# Binder edits against the pectin degradation protein KdgF

The target was the pectin degradation protein KdgF from Bacillota.

Target sequence: MVIKENDAKVTVLSDLVTRTLMVHNDKMMMIRFDFKKGGIGDPHSHEIHDQVGYILSGKFELTCGGKTTIVETGDSYLANPGVVHGVVALEDGAILDVFTPIRDEFIV

Starting minibinder: GRAEKLRAVEREMERLLEEGTPTLSPREFVREAERLLAEATREGEAGRELRRAFLREMKRRNPAAFRYLAFRAG

Here is the predicted structure of the unmutated complex.
């Protein structure tokens, strides 16, 4: 299955953050978050999902598991279930997240 | 068996939707909802339709809690 970017569902989360539903099947889901500078992903955790993230572009202050790290294009992170994570966009950028199991709330 | 476990989870989900919607804040509701979603997830692929049905009902019956769950970035 291929999803062209122009066909992907975009959800506006705030003036500074959008979410794009990329590909998924019953087991894994790929999401892109686009941030303008100053955009915030408030710290939170997921009780049933493993989440990996890859910095597609930009620079972020990433808080994950109680540590805050500056991450840039090419860096990645992992949040196991229950691990609190959040980001602040230090410049315009994008993060690619993959979830397993899938975030069913994004498709209902 | 698995089917009995899923039926028990389904009953708890319905109780949460009916009783929790008028009484719990969105944050409290989502905390309980995530526990039940985890129980369904432990049953593997068999729990998938139950998770989706529950989330559709949450979206319809408690949209504030659904928004709290689905509109967080990350």
């Amino acid at each position: 299955m291929v999803i062209k970017e122009n066909d992907a569902k975009v959800t506006v989360l705030s003036d500074l953050v959008t979410r794009t539903l990329m590909v998924h099947n019953d087991k894994m889901m790929m999401i892109r978050f686009d941030f303008k500078k100053g955009g915030i992903g408030d710290p939170h955790s997921h009780e049933i999902h493993d989440q990996v993230g890859y910095i597609l572009s930009g620079k972020f202050e990433l808080t994950c598991g109680g540590k805050t790290t500056i991450v840039e294009t090419g860096d990645s992170y992992l949040a196991n279930p229950g691990v609190v994570h959040g980001v602040v966009a230090l410049e315009d950028g994008a993060i690619l997240d993959v979830f397993t199991p899938i975030r069913d709330e994004f498709i209902v | 068996g698995r089917a009995e476990k899923l039926r028990a989870v389904e009953r708890e989900m319905e109780r949460l939707l009916e009783e929790g919607t008028p009484t719990l804040s969105p944050r409290e509701f989502v905390r309980e909802a995530e526990r039940l979603l985890a129980e369904a997830t432990r049953e593997g692929e068999a729990g998938r339709e139950l998770r989706r049905a529950f989330l559709r009902e949450m979206k319809r019956r408690n949209p504030a809690a659904f928004r709290y769950l689905a509109f967080r970035a990350g």

Nothing was measured at the bench, and every structure and outcome described here was computed.

## Variant 1: L37→Q + L55→I

With L37→Q + L55→I, the binder was predicted to bind more tightly than the starting design. In helix 2, Q37 only grazed target I48, as the leucine had. In helix 3, I55 kept the packing against target D104, E105 and V108. Binder K59 gained packing on target V108 while binder R56 lost it, and binder R51 lost its salt bridge to target D104. These shifts did not clearly explain the gain. Both edits were carried forward as the running best.

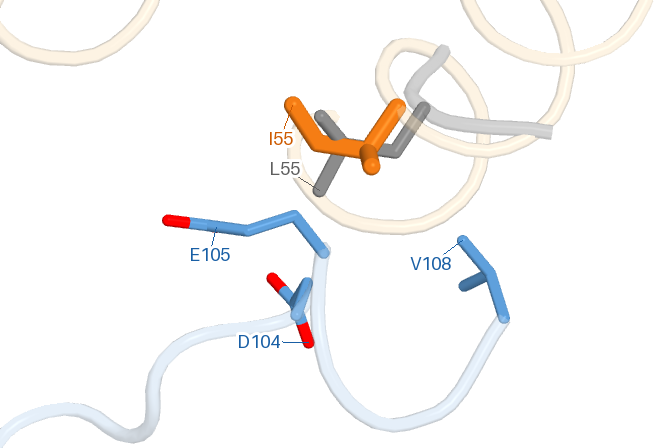
L55→I beside target D104, E105 and V108, with the old side chain in gray, the new one in orange and target residues in blue. Here and below, any dashes link polar atoms that lie close in one sampled model; only those that persist from model to model count as bonds in the text.

## Variant 2: Y68→V + A70→S + A73→I

The modelled interaction got stronger with Y68→V + A70→S + A73→I. In helix 4, position 68 had no stable target contact before or after, and S70 kept the backbone hydrogen bond to target R19 and the packing on E105. In the C-terminal tail, A73 had touched target F33 and F35, whereas I73 also reached L13, V17 and G41. Better filling of this hydrophobic patch was a plausible cause, though it was not tested alone. Binder R52 also gained a salt bridge to target D26. All three edits joined the running best.

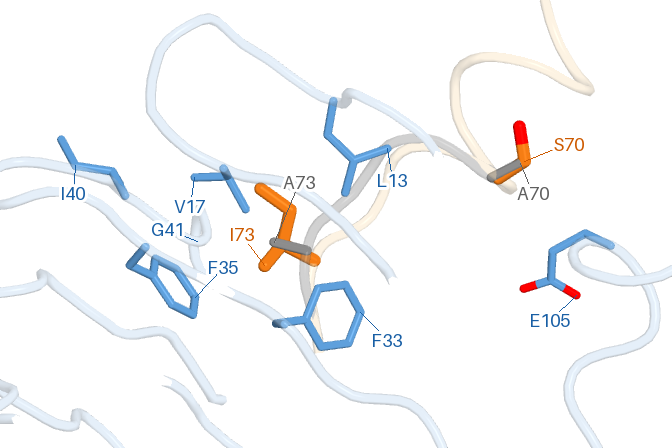
A73→I and A70→S with target L13, V17, F33, F35, G41 and E105.

## Variant 3: R51→K + I55→T + F66→V

R51→K + I55→T + F66→V made the modelled interaction much weaker. In helix 3, K51 formed a salt bridge to target D104, which the arginine had only brushed. T55 hydrogen-bonded to the same aspartate but gave up target E105 and V108, and V66 in helix 4 largely withdrew from both. Binder R52 lost its salt bridges too. The new polar contacts apparently could not offset these losses, and the edits were dropped.

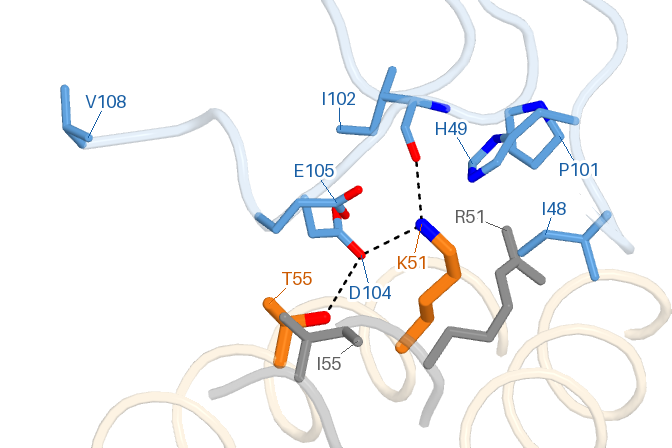
R51→K and I55→T near target I48, I102, D104, E105 and V108.

## Variant 4: R48→Q + R51→L + F66→Y

The binder carrying R48→Q + R51→L + F66→Y was predicted to bind far more weakly. In helix 3, neutral Q48 replaced a salt bridge to target D26 with a hydrogen bond to its backbone, while L51 rested on target D104. Y66 traded packing on target E105 and V108 for a hydrogen bond to the V108 backbone. Either exchange could have been costly. The running best stood.

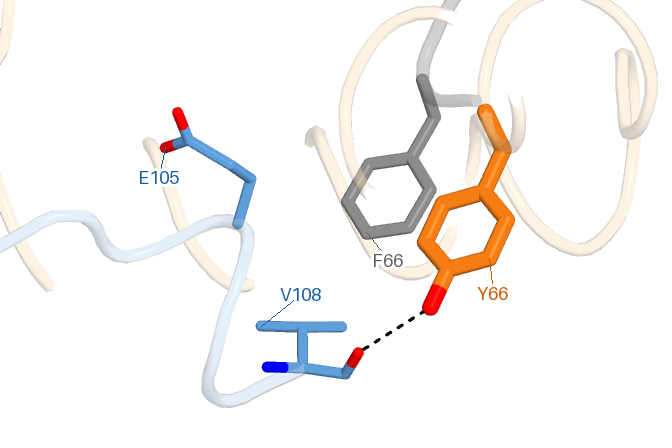
F66→Y beside target E105 and V108.

## Variant 5: A38→V + I73→F

A38→V + I73→F weakened the modelled interaction. V38 in helix 2 packed against target E47 and I48, where alanine had hardly reached. F73 kept target F33, F35 and G41 and added H44 and V87, but left L13 and V17. The flat ring may have fitted the patch less well than branched isoleucine, although the valine could also have been responsible. Neither edit was kept.

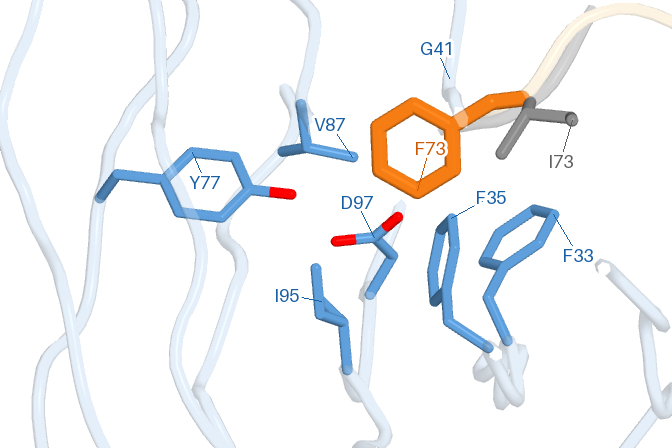
I73→F among target F33, F35, G41 and V87.

## Variant 6: E34→K + R51→M + R72→S

Predicted binding was much weaker after E34→K + R51→M + R72→S. Despite its complementary charge, K34 in helix 2 only skimmed target E47, against which the glutamate had packed. M51 settled on target I48, and S72 in the tail exchanged packing on target H44 for a hydrogen bond to R103. Binder R48 and R52 both lost their salt bridges to target D26, which may have contributed. The variant was discarded.

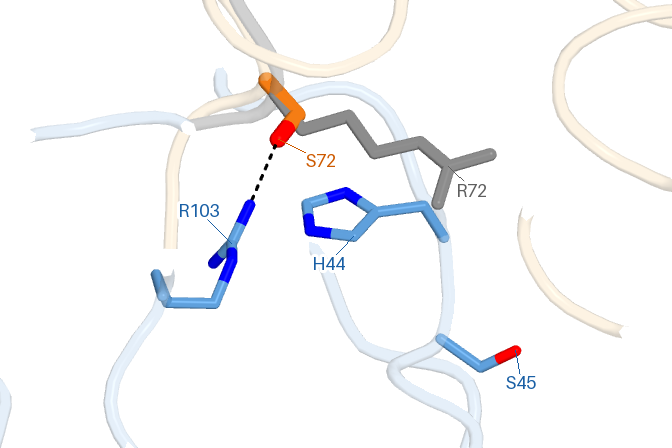
R72→S with target H44, S45 and R103.

## Variant 7: R51→I + L69→I

With R51→I + L69→I, the binder was expected to bind more weakly. Like the arginine, I51 made only glancing contact with the target, and I69 in helix 4 still lay against target E105. The clearest difference was indirect, as binder R48 lost its salt bridge to target D26. The running best was unchanged.

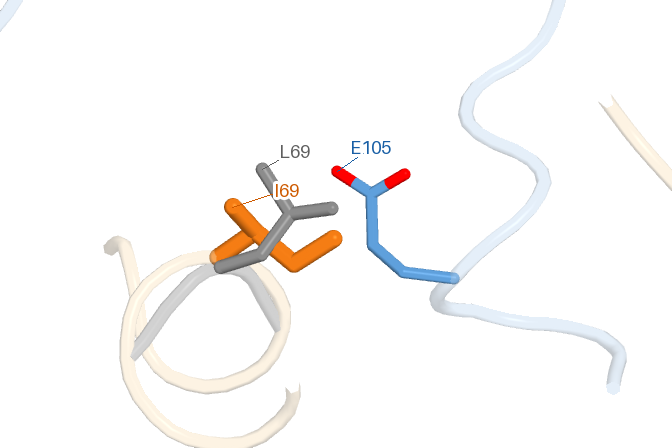
L69→I beside target E105.

## Variant 8: R48→H + R72→D

The modelled interaction got far weaker with R48→H + R72→D. Unlike the arginine, D72 complemented the charge of target R103, forming a salt bridge to it as well as a hydrogen bond to H44. However, the backbone of binder G74 lost its hydrogen bond to that same target arginine. H48, shorter than arginine and usually neutral, bonded to the backbone of target D26 without preserving the salt bridge. As with glutamine there, the missing charge was a possible cause. Both edits were dropped.

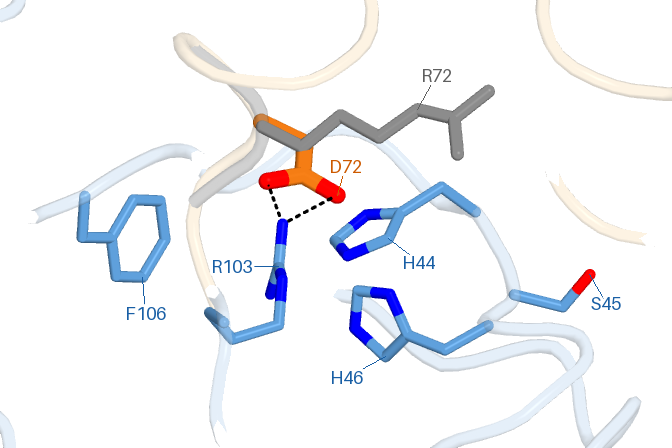
R72→D near target H44, H46 and R103.

## Variant 9: V9→I + I55→L

V9→I + I55→L was predicted to bind more weakly. Position 9 in helix 1 had no persistent target contact with either side chain. The restored L55 packed on target D104, E105 and V108 as isoleucine had, and binder R51 regained its salt bridge to target D104. The contacts did not explain the decline. Together with variant 1, it suggested a preference for isoleucine at 55, although neither variant isolated that edit. The running best was retained.

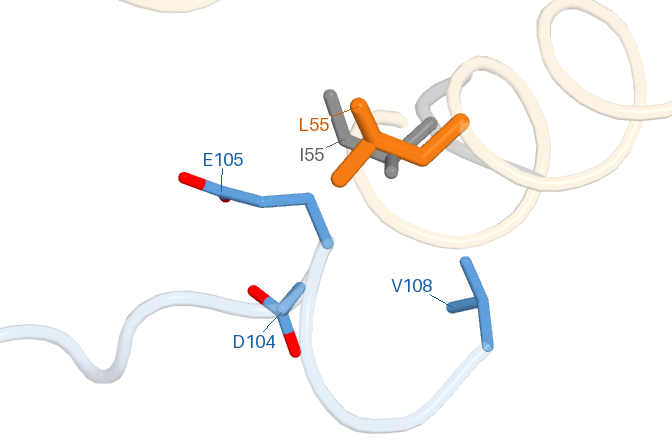
I55→L against target D104, E105 and V108.

## Variant 10: E34→I + R52→K + F66→Y

A large drop in predicted binding followed E34→I + R52→K + F66→Y. I34 maintained the packing on target E47, and this time Y66 stayed against target E105 and V108. In helix 3, K52 kept its positive charge but lost the salt bridges to target D26 and D104, perhaps because spanning them required arginine's longer, forked side chain. Binder R48 also lost its bridge to target D26. The edits were not adopted.

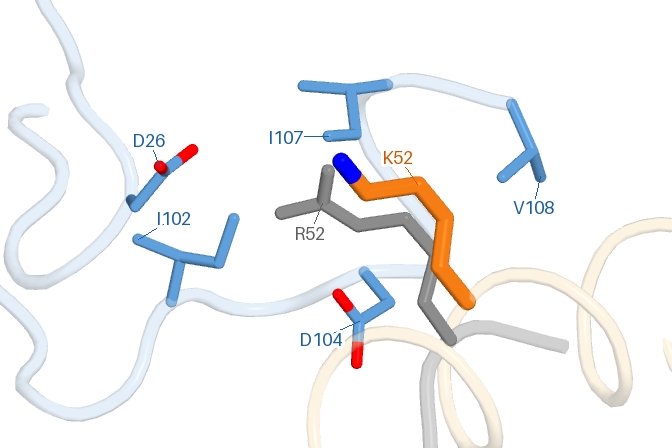
R52→K with target D26, D104, I107 and V108.

## Variant 11: A38→I + L69→H

A38→I + L69→H left the modelled interaction much weaker. I38 added packing on target E47 and I48, and H69 stayed on target E105 like the leucine before it. Binder R48, meanwhile, came away from target D26. Extra bulk at 38 may have shifted the binder, but the more polar side chain at 69 could not be ruled out. Neither edit was carried forward.

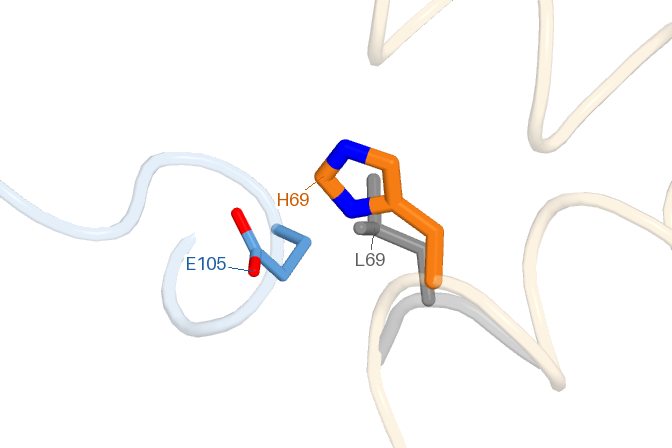
L69→H beside target E105.

## Variant 12: A38→V + R52→Y + F71→V

The binder was predicted to bind more weakly with A38→V + R52→Y + F71→V. V38 again added contact with target E47 and I48. Y52 lay against target D104, I107 and V108 but, being uncharged, could not replace the arginine's salt bridges. At the end of helix 4, the smaller V71 scarcely reached target L13, on which the phenylalanine had packed. Lost charge pairing and lost hydrophobic contact were both plausible causes, and the running best stood.

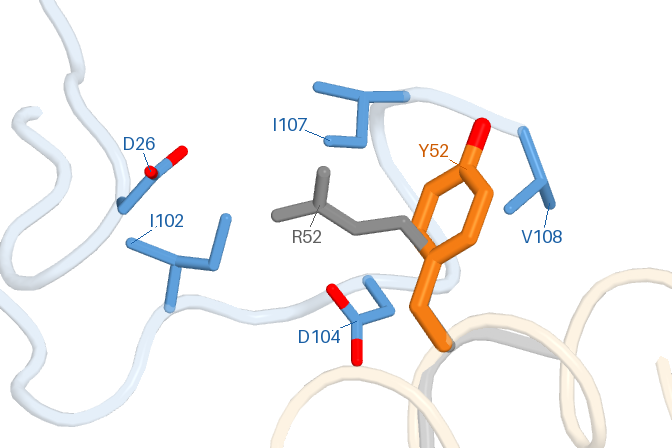
R52→Y near target D26, D104, I107 and V108.

## Variant 13: R51→Y + G74→D

R51→Y + G74→D weakened the modelled interaction sharply. The terminal glycine had used its backbone to hydrogen-bond to target H44, H46 and R103. D74 also bonded to both histidines, formed a salt bridge to target R103 and packed on F33 and F99. Y51 moved onto target D104, while binder I55 lost that contact and binder F66 left target E105. Burying an extra carboxylate or disturbing the helix packing may have outweighed the new bonds. The variant was set aside.

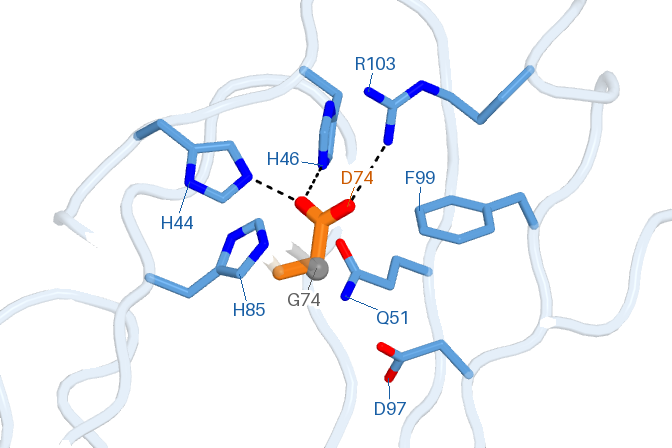
G74→D among target H44, H46, F99 and R103.

## Variant 14: R51→G + R56→W

With R51→G + R56→W, both in helix 3, the binder was predicted to bind far more weakly. W56 packed on target V108 as the arginine had, and G51 remained at the fringe of target D104. Elsewhere, binder R48 lost target D26 and binder E34 lost target E47. Glycine tends to destabilize helices and may have loosened this part of the interface. Neither edit was kept.

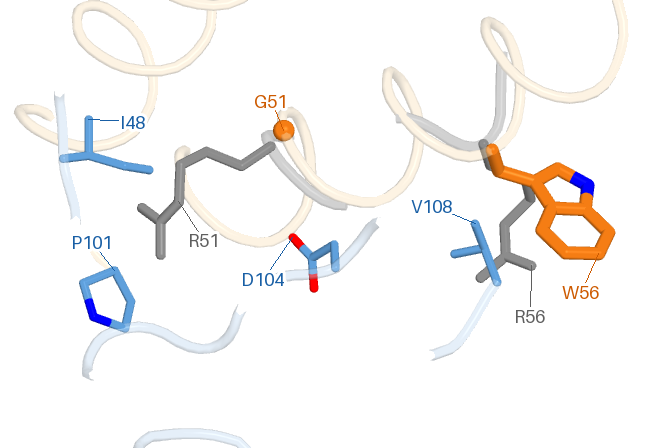
R51→G and R56→W with target I48, D104 and V108.

## Variant 15: F66→M + L69→Y

The modelled interaction became much weaker with F66→M + L69→Y. Both helix 4 positions still packed on target E105, but M66 no longer reached V108, and binder R52 lost its salt bridge to target D26. Flexible methionine may have been a poor substitute for the broad phenyl ring, though its effect could not be separated from that of the bulkier tyrosine. The running best did not change.

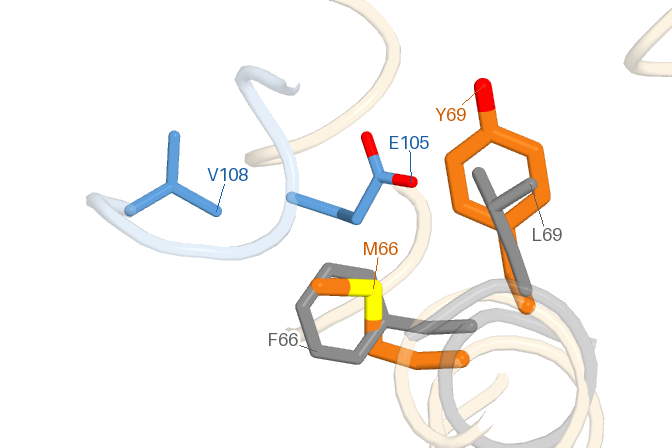
F66→M and L69→Y beside target E105 and V108.

## Variant 16: R51→W + R52→F

R51→W + R52→F was expected to bind much more weakly. Both rings packed on target D104, and F52 also touched target V108. The salt bridges from position 52 disappeared, as did the one between binder R48 and target D26. Aromatic side chains appeared ill-suited to this acidic surface, and both edits were dropped.

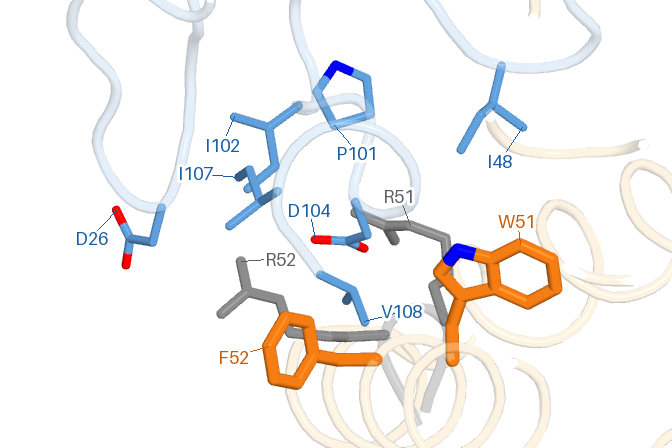
R52→F and R51→W near target D26, D104 and V108.

## Variant 17: R56→K + F66→M + L69→V

After R56→K + F66→M + L69→V, the modelled interaction was far weaker. K56 preserved the contact with target V108. Helix 4, however, largely left target E105: M66 only brushed it, V69 moved to target H44, and binder S70 lost its packing there. Binder R48 also lost target D26. The smaller side chains may have failed to hold the helix in place, and the edits were not retained.

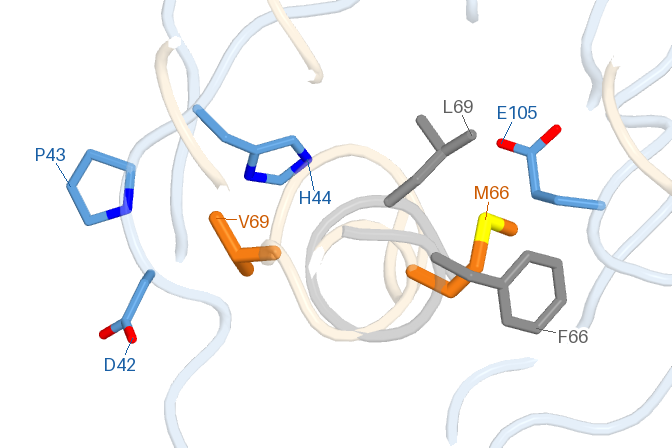
L69→V and F66→M with target H44 and E105, the old binder overlaid on the new pose.

## Overall best design

The best design was variant 2, which combined L37→Q + L55→I + Y68→V + A70→S + A73→I. It was predicted to bind much more tightly than the starting design, with a confidently modelled interface.

Final sequence: GRAEKLRAVEREMERLLEEGTPTLSPREFVREAERLQAEATREGEAGRELRRAFIREMKRRNPAAFRVLSFRIG

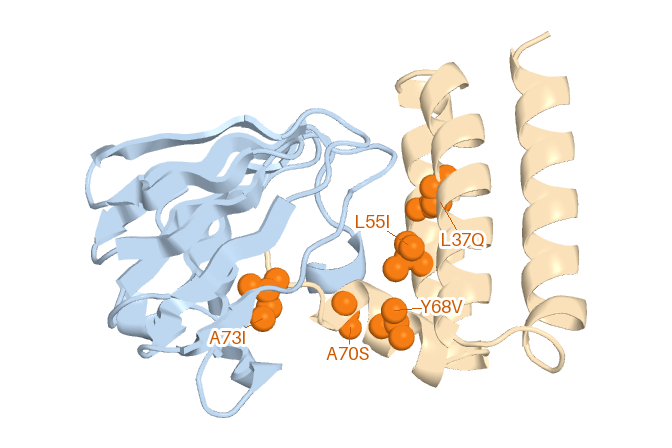
The final complex, with the target in pale blue, the binder in pale orange and the side chains that differ from the start as orange spheres.

## What the predictions favored

Because no edit was tested alone, these preferences were inferred from combinations. The predictions favored a binder tail with a branched hydrophobic residue, I73, in the patch formed by target L13, V17, F33, F35 and G41. Binder F71 covered target L13, while the backbone of the small terminal G74 bonded to target H44, H46 and R103.

Along target D104, E105 and V108, the favored side chains were hydrophobic: I55, F66 and L69. Binder K59 added a hydrogen bond to the target V108 backbone. The acidic target residues D26 and D104 were best matched by arginines at binder positions 48 and 52, and every variant that broke the bridge from binder R48 was predicted to bind more weakly. Binder R51 made little contact, yet no variant replacing it improved on the running best.

The predictions argued against replacing these arginines, enlarging binder A38, shrinking binder F66, and putting aspartate at binder position 72 or 74. New hydrogen bonds or salt bridges were no sign of progress when they came at the expense of the established packing and the charge pairing with target D26.